Editing a nanobody against chlorite dismutase

The target is a protein annotated as chlorite dismutase, from Hyphomicrobiales, and the sequence used may cover just one domain. The site combines a stretch of strand with a neighboring loop and helices. The binder is a nanobody of 126 residues. Every structure here is computed, and every change in binding is a prediction rather than a measurement.

Target sequence: MPSHDNDNVTPVIFRACTFKEPEGRAAEITAVFPAELGAYDANTMSCYAHLGQHGICDVGWYIRTRPATPEEYADLKRELEAAPFGYRFKVYDRMQPWMRTARLAQERSLRGRGA

Starting nanobody: QVQLVESGGGLVQAGGSLRLSCAVSGRTDSILAVGWFRQAPGKEREFVATIIWFIGKPLYADSVKGRFTISRDTAKNMVFLQMNSLKIEDTALYYCAVNTSPSYIQVGVAEDYNYWGQGTQVTVSS

Computed backbone of the complex, before any changes:
């Protein structure tokens, strides 16, 4: 597959979640895809955890996490950039307004198909 | 309350195909994901495949990628698992499961699914 310059970069925010783990454990690192609708409304986003777990998260979960440091997310980023995933990332440190707008547009498109 | 009924299991020779169905009924307006898990005798329950309901995104365990296909019919609240190139190792009781209300789910984790069917047996013979 041909690689895509800047026009095909995937926005990603790497988050660390400690509230599902015993206190003192290393944080679970999750790649959040903030411009990608996760489920049936725009408060949801798709995500991927380092242990190979695809998922859905919502904004309520997101705000309870913290940003992951580059050292913390390096392995997950490499995994997702390698085959078979092949992502080319633009890494953000926080949510941008246009990301929610993109999820809203996706939600409207899917609901219009069912109307 | 959500109710799940699996069907389509049976006996099939290795290399053959089966199509499993899961009918989802009750309060279905909050479905986030519908997945398939399986359990062979003496083994732990194992993730097979799931579909993220509203967007239709399928996700698979590595052991079934390329052989199994999950799909859904939103009008009928049905989920299907097409199983091709079946192997003896695929012999198991296959369960349909639904997740309806999380702020975060890991689609391969059985504990994240809150409604389960009774299962349908798939037996693959040589």
């Amino acid at each position: 597959m041909p690689s895509h310059d800047n026009d095909n970069v995937t926005p990603v925010i790497f988050r660390a979640c400690t509230f599902k783990e015993p206190e003192g454990r290393a944080a679970e690192i999750t790649a959040v895809f903030p411009a990608e609708l996760g489920a049936y409304d725009a408060n949801t986003m798709s995500c991927y955890a380092h242990l190979g777990q695809h998922g859905i998260c919502d904004v309520g979960w997101y705000i309870r996490t913290r940003p992951a440091t580059p050292e913390e997310y390096a392995d997950l980023k490499r995994e997702l950039e390698a085959a078979p995933f092949g992502y080319r990332f633009k890494v953000y440190d926080r949510m941008q307004p246009w990301m929610r707008t993109a999820r809203l547009a996706q939600e409207r498109s899917l609901r219009g198909r069912g109307a | 309350q959500v109710q799940l009924v699996e069907s389509g299991g049976g006996l099939v020779q290795a290399g053959g195909s089966l199509r499993l169905s899961c009918a989802v009924s009750g309060r279905t307006d909050s479905i986030l994901a519908v997945g398939w898990f399986r359990q062979a005798p003496g083994k732990e329950r194992e993730f097979v495949a799931t579909i993220i309901w509203f967007i239709g995104k399928p996700l698979y365990a590595d052991s079934v990628k390329g052989r199994f296909t999950i799909s859904r019919d939103t009008a009928k609240n049905m989920v299907f698992l097409q199983m091709n190139s079946l192997k003896i190792e695929d012999t198991a009781l296959y369960y349909c499961a639904v997740n309806t209300s999380p702020s975060y789910i890991q689609v391969g984790v059985a504990e994240d699914y809150n409604y389960w069917g009774q299962g349908t047996q798939v037996t693959v013979s040589s």

Residues are numbered sequentially along each chain, not by an antibody scheme. In the starting model, the binder's CDR3 runs along the target's strand, with S103, I105 and V107 making backbone hydrogen bonds to target D58, I56 and H54. The binder's L32 in CDR1, and F54 and I55 in CDR2, cover the target's loop from L37 to Y40, with CDR2 also reaching the helix at L110.

Each round edits the template, meaning the best design so far, and is judged against it.

Round 1. For the V107L variant, predicted binding to the target improves. In CDR3, the valine rests against target H54 and forms a backbone hydrogen bond with it. The leucine lacks that bond in this model but extends across H54, G55 and I56. Glycine leaves a strand's surface open, and a longer nonpolar side chain plausibly covers it better. V107L enters the template.

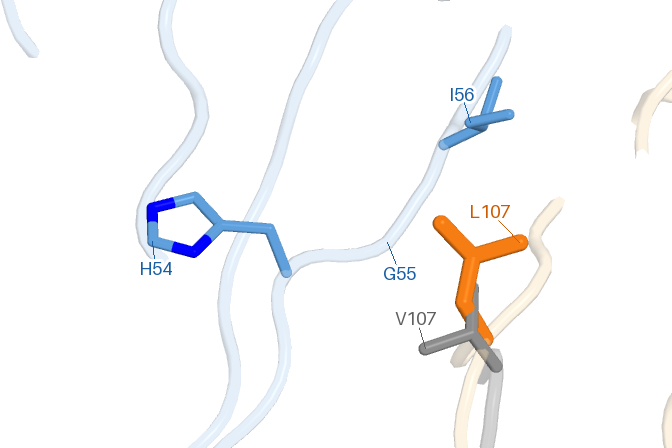
V107L beside target H54, G55 and I56, with the old side chain in gray, the new one in orange and the target's residues in blue. Throughout, dashed lines are the polar contacts of just the one model drawn; the text goes by what most predictions agree on, which may be fewer bonds.

Round 2. The binder is changed by L32F. What follows for predicted binding is severe impairment. The CDR1 leucine lies against A39 and Y40 in the target's loop, whereas the phenylalanine variant cannot be placed reliably on the target. A rigid ring may be too bulky for this spot, though there is no dependable structure to show it. L32 stays.

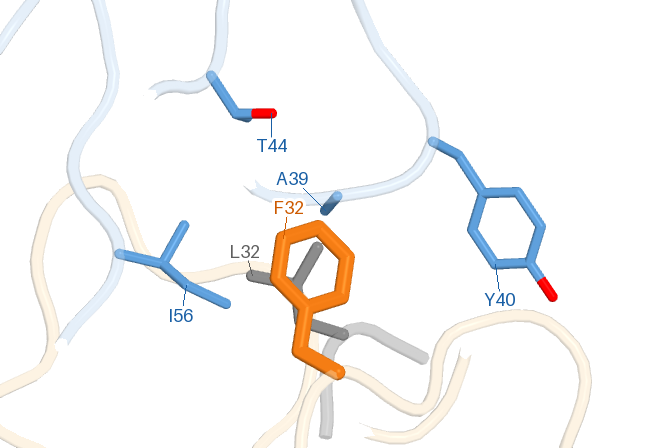
L32F with target A39, Y40, T44 and I56.

Round 3. Carrying S103A, the binder is predicted to bind about as well as the template. Serine and alanine make the same backbone hydrogen bond from CDR3 to target D58, which suggests that the serine hydroxyl adds little. The binder's Q106 loses a hydrogen bond to target E28 at no evident cost. The edit is not kept.

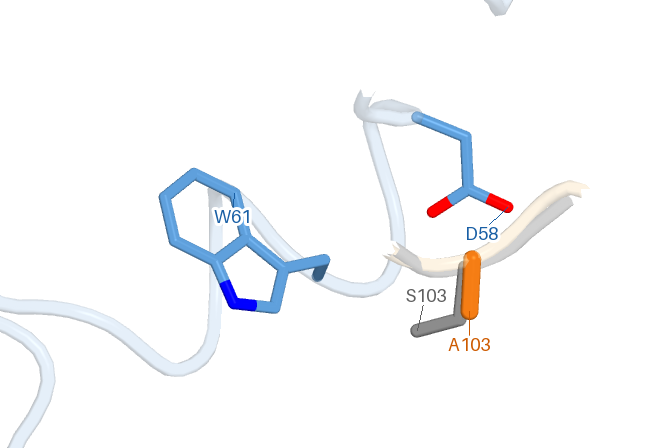
S103A with target D58 and W61.

Round 4. For the S103Y variant, modelled binding strengthens. Tyrosine preserves the backbone bond to target D58, settles against G60, W61 and R64 on the adjoining helix, and hydrogen bonds to R64. An aromatic ring with a polar tip suits a surface of tryptophan and arginine. These gains appear to outweigh the loss of binder Y104's contact with target C57 and binder Q106's bond to target E28. S103Y joins the template.

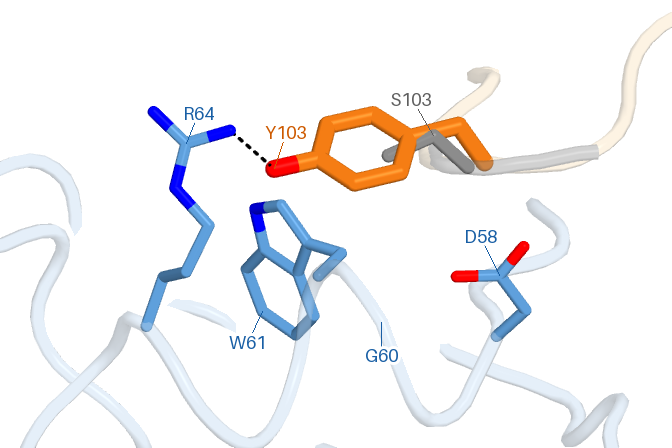
S103Y with target D58, G60, W61 and R64.

Round 5. The binder is changed by Y104I, and the computed result is weaker binding. In the template, this CDR3 tyrosine touches target T30 and W61 and hydrogen bonds to T30. Isoleucine meets C57 and W61 but no longer engages T30, probably for want of length and a hydroxyl. The binder's framework F47 also parts from target Q53, and its Q106 from target L51. Y104 stays.

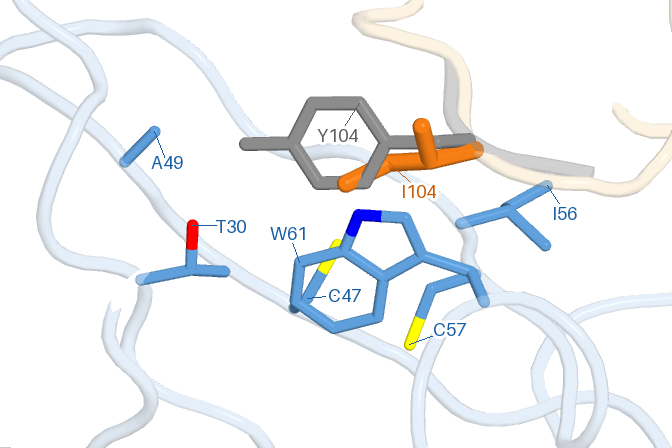
Y104I with target T30, C47, C57 and W61.

Round 6. Carrying G108T, the binder is predicted to be far weaker than the template. This CDR3 glycine only grazes target Q53, yet the threonine variant yields no trustworthy complex. So slight a contact does not explain the loss. Glycine fits tight spaces and allows backbone angles that a branched residue resists, and either property could matter here. G108 stays.

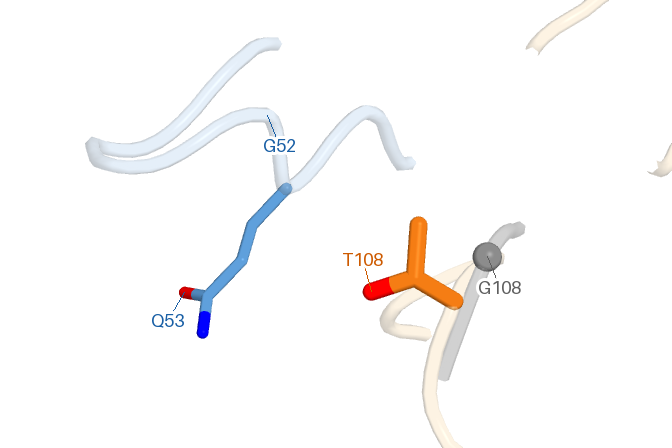
G108T with target G52 and Q53.

Round 7. For the F54M+Y103M+Q106L variant, predicted binding deteriorates. The binder's F54 spans target A39, Y40, L110 and R111, while methionine meets only Y40. At 103, methionine holds on to the D58 backbone bond and W61 but gives up G60 and R64. Binder residue 106 moves from target L51 to A49 and Q53. Elsewhere, binder Y104 gains target C47 and binder F47 loses target Q53. Removing the aromatic rings is a plausible cause, but simultaneous edits cannot be judged separately. None is kept.

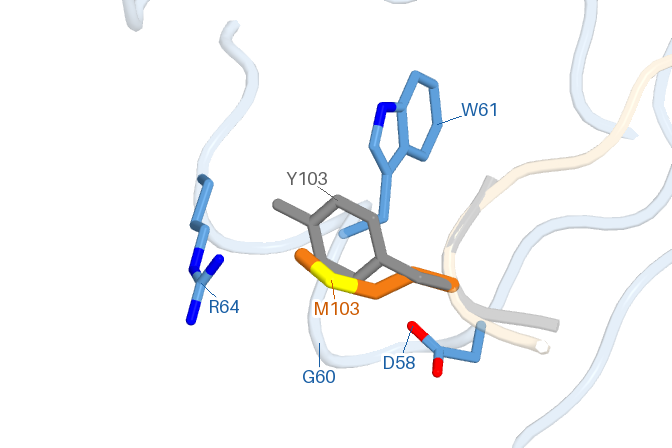
Y103M, one of this round's edits, with target D58, G60, W61 and R64.

Round 8. The binder is changed by Y104V. What follows is a steep fall in predicted binding. The tyrosine's hold on target T30 and W61 is removed, and no credible bound arrangement emerges. Valine is shorter than isoleucine and fares worse, consistent with this position needing a side chain of some reach. The template is unchanged.

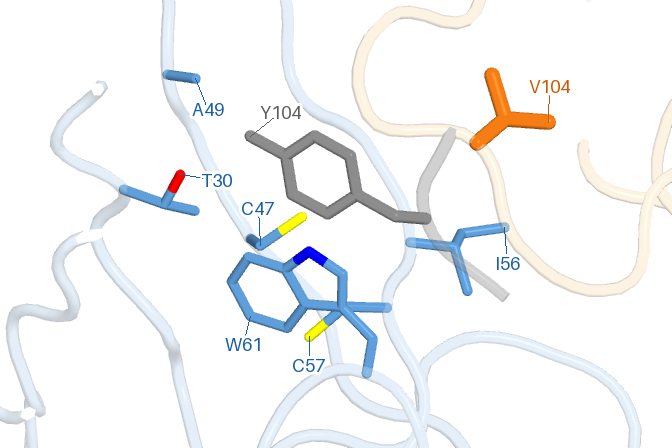
Y104V with target T30, C47, C57 and W61.

Round 9. Carrying I52V+I55L+P102V, the binder is predicted to be stronger than the template. In CDR2, V52 touches target I56 as isoleucine did, and L55 retains target L37 but not L110 in this model. In CDR3, P102 only skims the surface around target Y40, T44 and I56 to D58, whereas valine sits firmly against I56 and C57. Binder Q106 trades target L51 for Q53, which binder F47 leaves. Valine's nonpolar shape and preference for strands offer an explanation, but no edit is isolated, so the credit belongs to the set. All three enter the template.

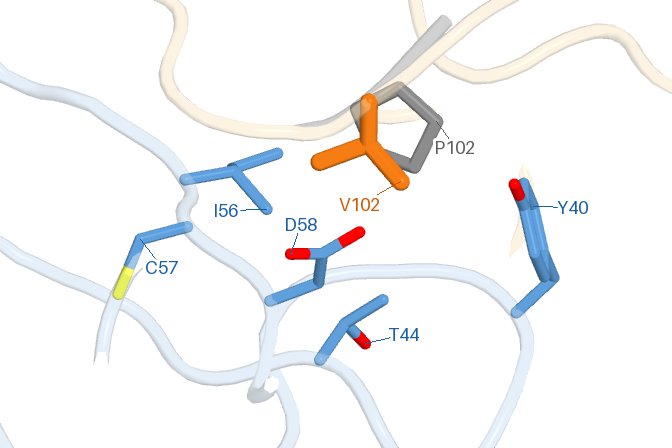
P102V, one of this round's edits, with target Y40, T44, I56, C57 and D58.

Round 10. For the V102H variant, computed binding deteriorates sharply. Histidine leaves target I56 and C57 to touch and hydrogen bond with Y40. Binder Y104 gains a bond to target E28, but binder F54 and L55 both lose target L37, and binder Y103 loses target G60. The larger, polar ring seems to unsettle its neighbors, and the new hydrogen bonds do not compensate. V102 stays.

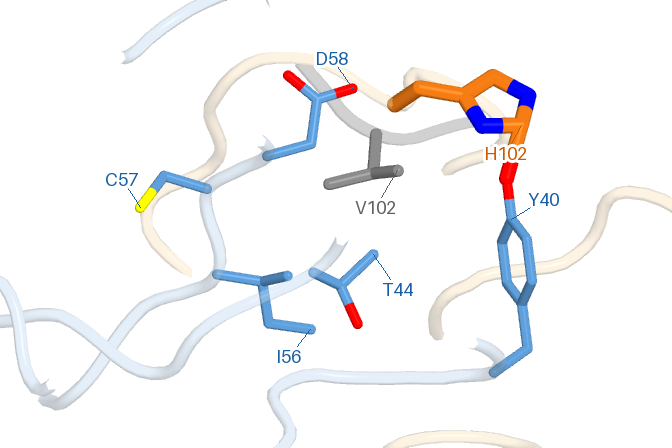
V102H with target Y40, I56, C57 and D58.

Round 11. The binder is changed by Y103I, and predicted binding is greatly impaired. The tyrosine links target D58 with G60, W61 and R64, while the isoleucine variant has no reliable placement. Losing the ring may not be the whole reason, since serine and alanine were both accommodated in earlier designs. Isoleucine's branching next to the backbone could also crowd the pairing with D58. Y103 stays.

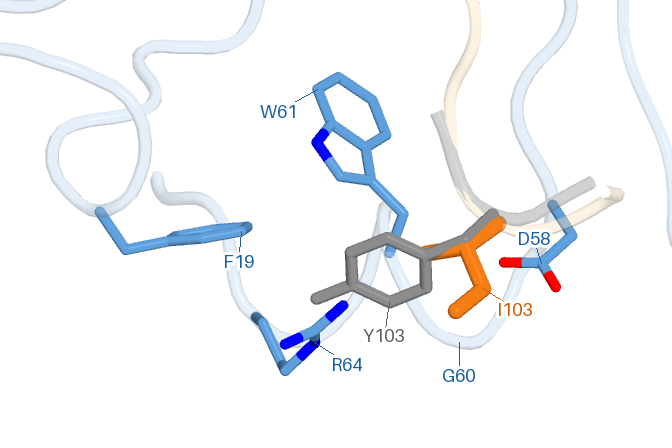
Y103I with target F19, D58, G60, W61 and R64.

Round 12. Carrying F54G+Y104S+V109Q, the binder is expected to be much weaker than the template. The edits remove the F54 ring from the target's loop and its helix at E107, L110 and R111, and the Y104 ring from target T30, C47 and W61. Binder V109 has no consistent contact to lose. The resulting complex is too uncertain to read. The loss fits the earlier results of shrinking Y104, but cannot be assigned to one edit. All are dropped.

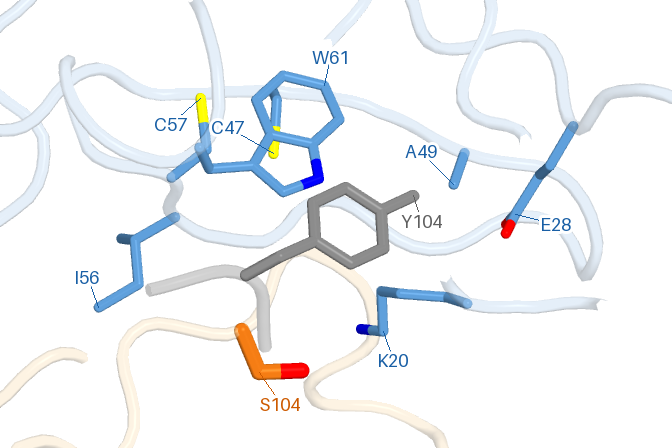
Y104S, one of this round's edits, with target E28, C47, C57 and W61.

Round 13. For the Q106L variant, predicted binding improves. Both glutamine and leucine lie against target Q53, so the contacts do not explain the gain. The glutamine makes no hydrogen bond to the target in this template, and a nonpolar replacement may be cheaper to bury. This edit was also part of round 7, on an earlier template, which shows how a losing combination can conceal a useful change. Q106L is carried forward.

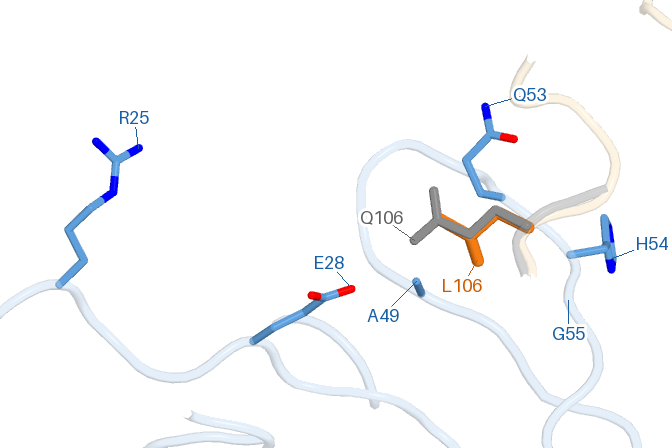
Q106L with target E28, A49, Q53 and H54.

Round 14. The binder is changed by F54Y+Y103H+G108A. What follows in the prediction is a large loss of binding. Tyrosine at 54 keeps target Y40 but loses A39, L110 and R111. Histidine at 103 retains the backbone bond to target D58 and adds contact and hydrogen bonding there, but abandons G60, W61 and R64. Alanine at 108, like the glycine, only brushes target H54. Earlier single edits make positions 103 and 108 reasonable suspects, without settling the cause. The template stands.

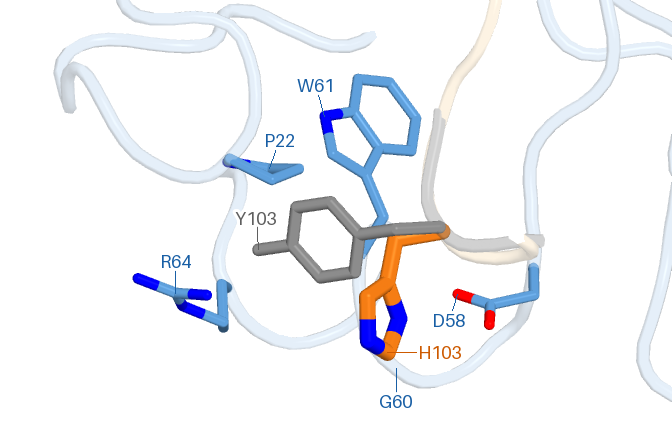
Y103H, one of this round's edits, with target D58, G60, W61 and R64.

Round 15. Carrying L32I, the binder is predicted to bind more strongly than the template. The leucine now touches target A39 and I56, while isoleucine touches A39 and Y40, and binder V102 picks up target C57. The two side chains are the same size, so the benefit probably comes from shape. Together with L32F, this suggests a snug space suited to an aliphatic residue. L32I joins the template.

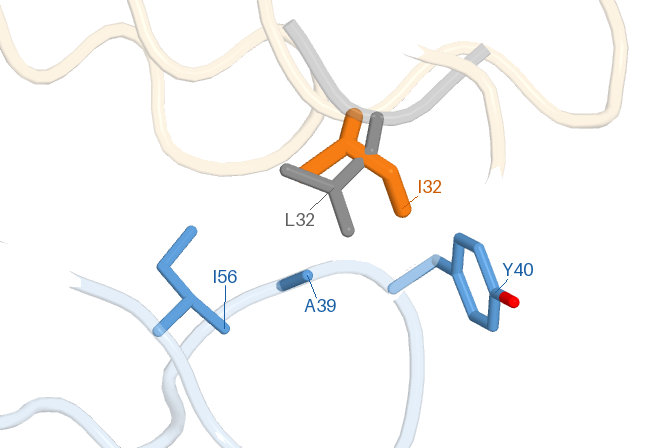
L32I with target A39, Y40 and I56.

Round 16. For the F54H variant, predicted binding persists essentially unchanged. The phenylalanine covers target L37, A39, Y40, E107, L110 and R111, whereas histidine meets only Y40, and binder Y103 also loses target F19. The contacts do not account for so neutral a result. It cautions against blaming position 54 for rounds 7 and 14, where its contacts narrowed in the same way. F54 stays.

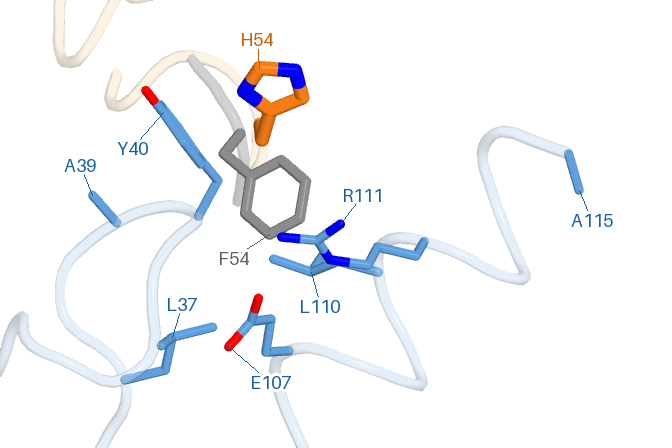
F54H with target L37, A39, Y40, E107, L110 and R111.

Round 17. The binder is changed by V109K, with no net effect on modelled binding. This CDR3 valine makes only glancing contact with target Q53. Lysine brings a positive charge near target R25, an unfavorable pairing that water and a flexible side chain may soften at the edge of the interface. The edit is not kept.

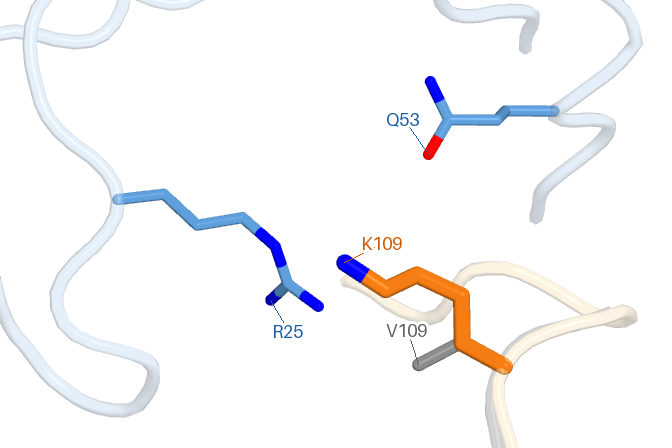
V109K with target R25 and Q53.

The best design is the template left by round 15, carrying L32I+I52V+I55L+P102V+S103Y+Q106L+V107L. It is predicted to bind far better than the starting nanobody, and its interface is modelled with confidence.

Final nanobody: QVQLVESGGGLVQAGGSLRLSCAVSGRTDSIIAVGWFRQAPGKEREFVATIVWFLGKPLYADSVKGRFTISRDTAKNMVFLQMNSLKIEDTALYYCAVNTSVYYILLGVAEDYNYWGQGTQVTVSS

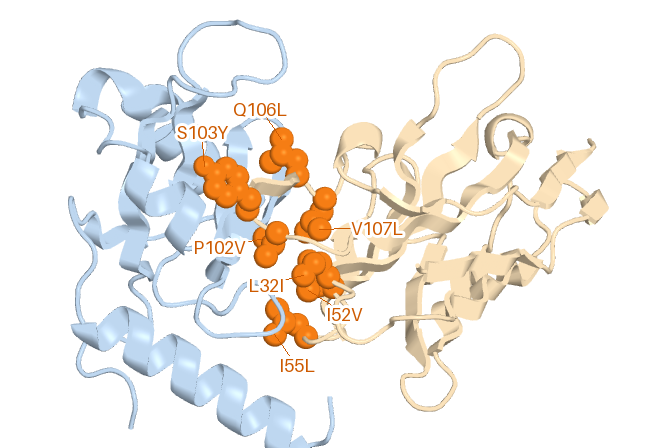
The final complex, with the target in pale blue, the binder in pale orange and the side chains that differ from the start as orange spheres.

For this target, the predictions favor a CDR3 that pairs with the exposed strand, with backbone bonds from binder positions 103, 105 and 107 to target D58, I56 and H54. Nonpolar side chains suit this stretch: valine at 102 against target I56 and C57, isoleucine at 105 against I56, leucine at 106 beside Q53, and leucine at 107 across H54 to I56. Tyrosine is favored at both 103 and 104, where the rings meet target W61 and hydrogen bond to R64 and T30, respectively.

Around the target's loop, the predictions favor isoleucine at binder position 32, against A39 and Y40. Binder V52 and L55 add nonpolar contacts, though neither edit was tested alone. Phenylalanine at binder position 54 bridges the loop and helix, but histidine does about as well, and position 109 tolerates lysine without benefit.

The predictions disfavor a bulky ring at binder position 32, histidine at 102, short branched replacements for either tyrosine, and threonine at 108, where glycine is the safest choice.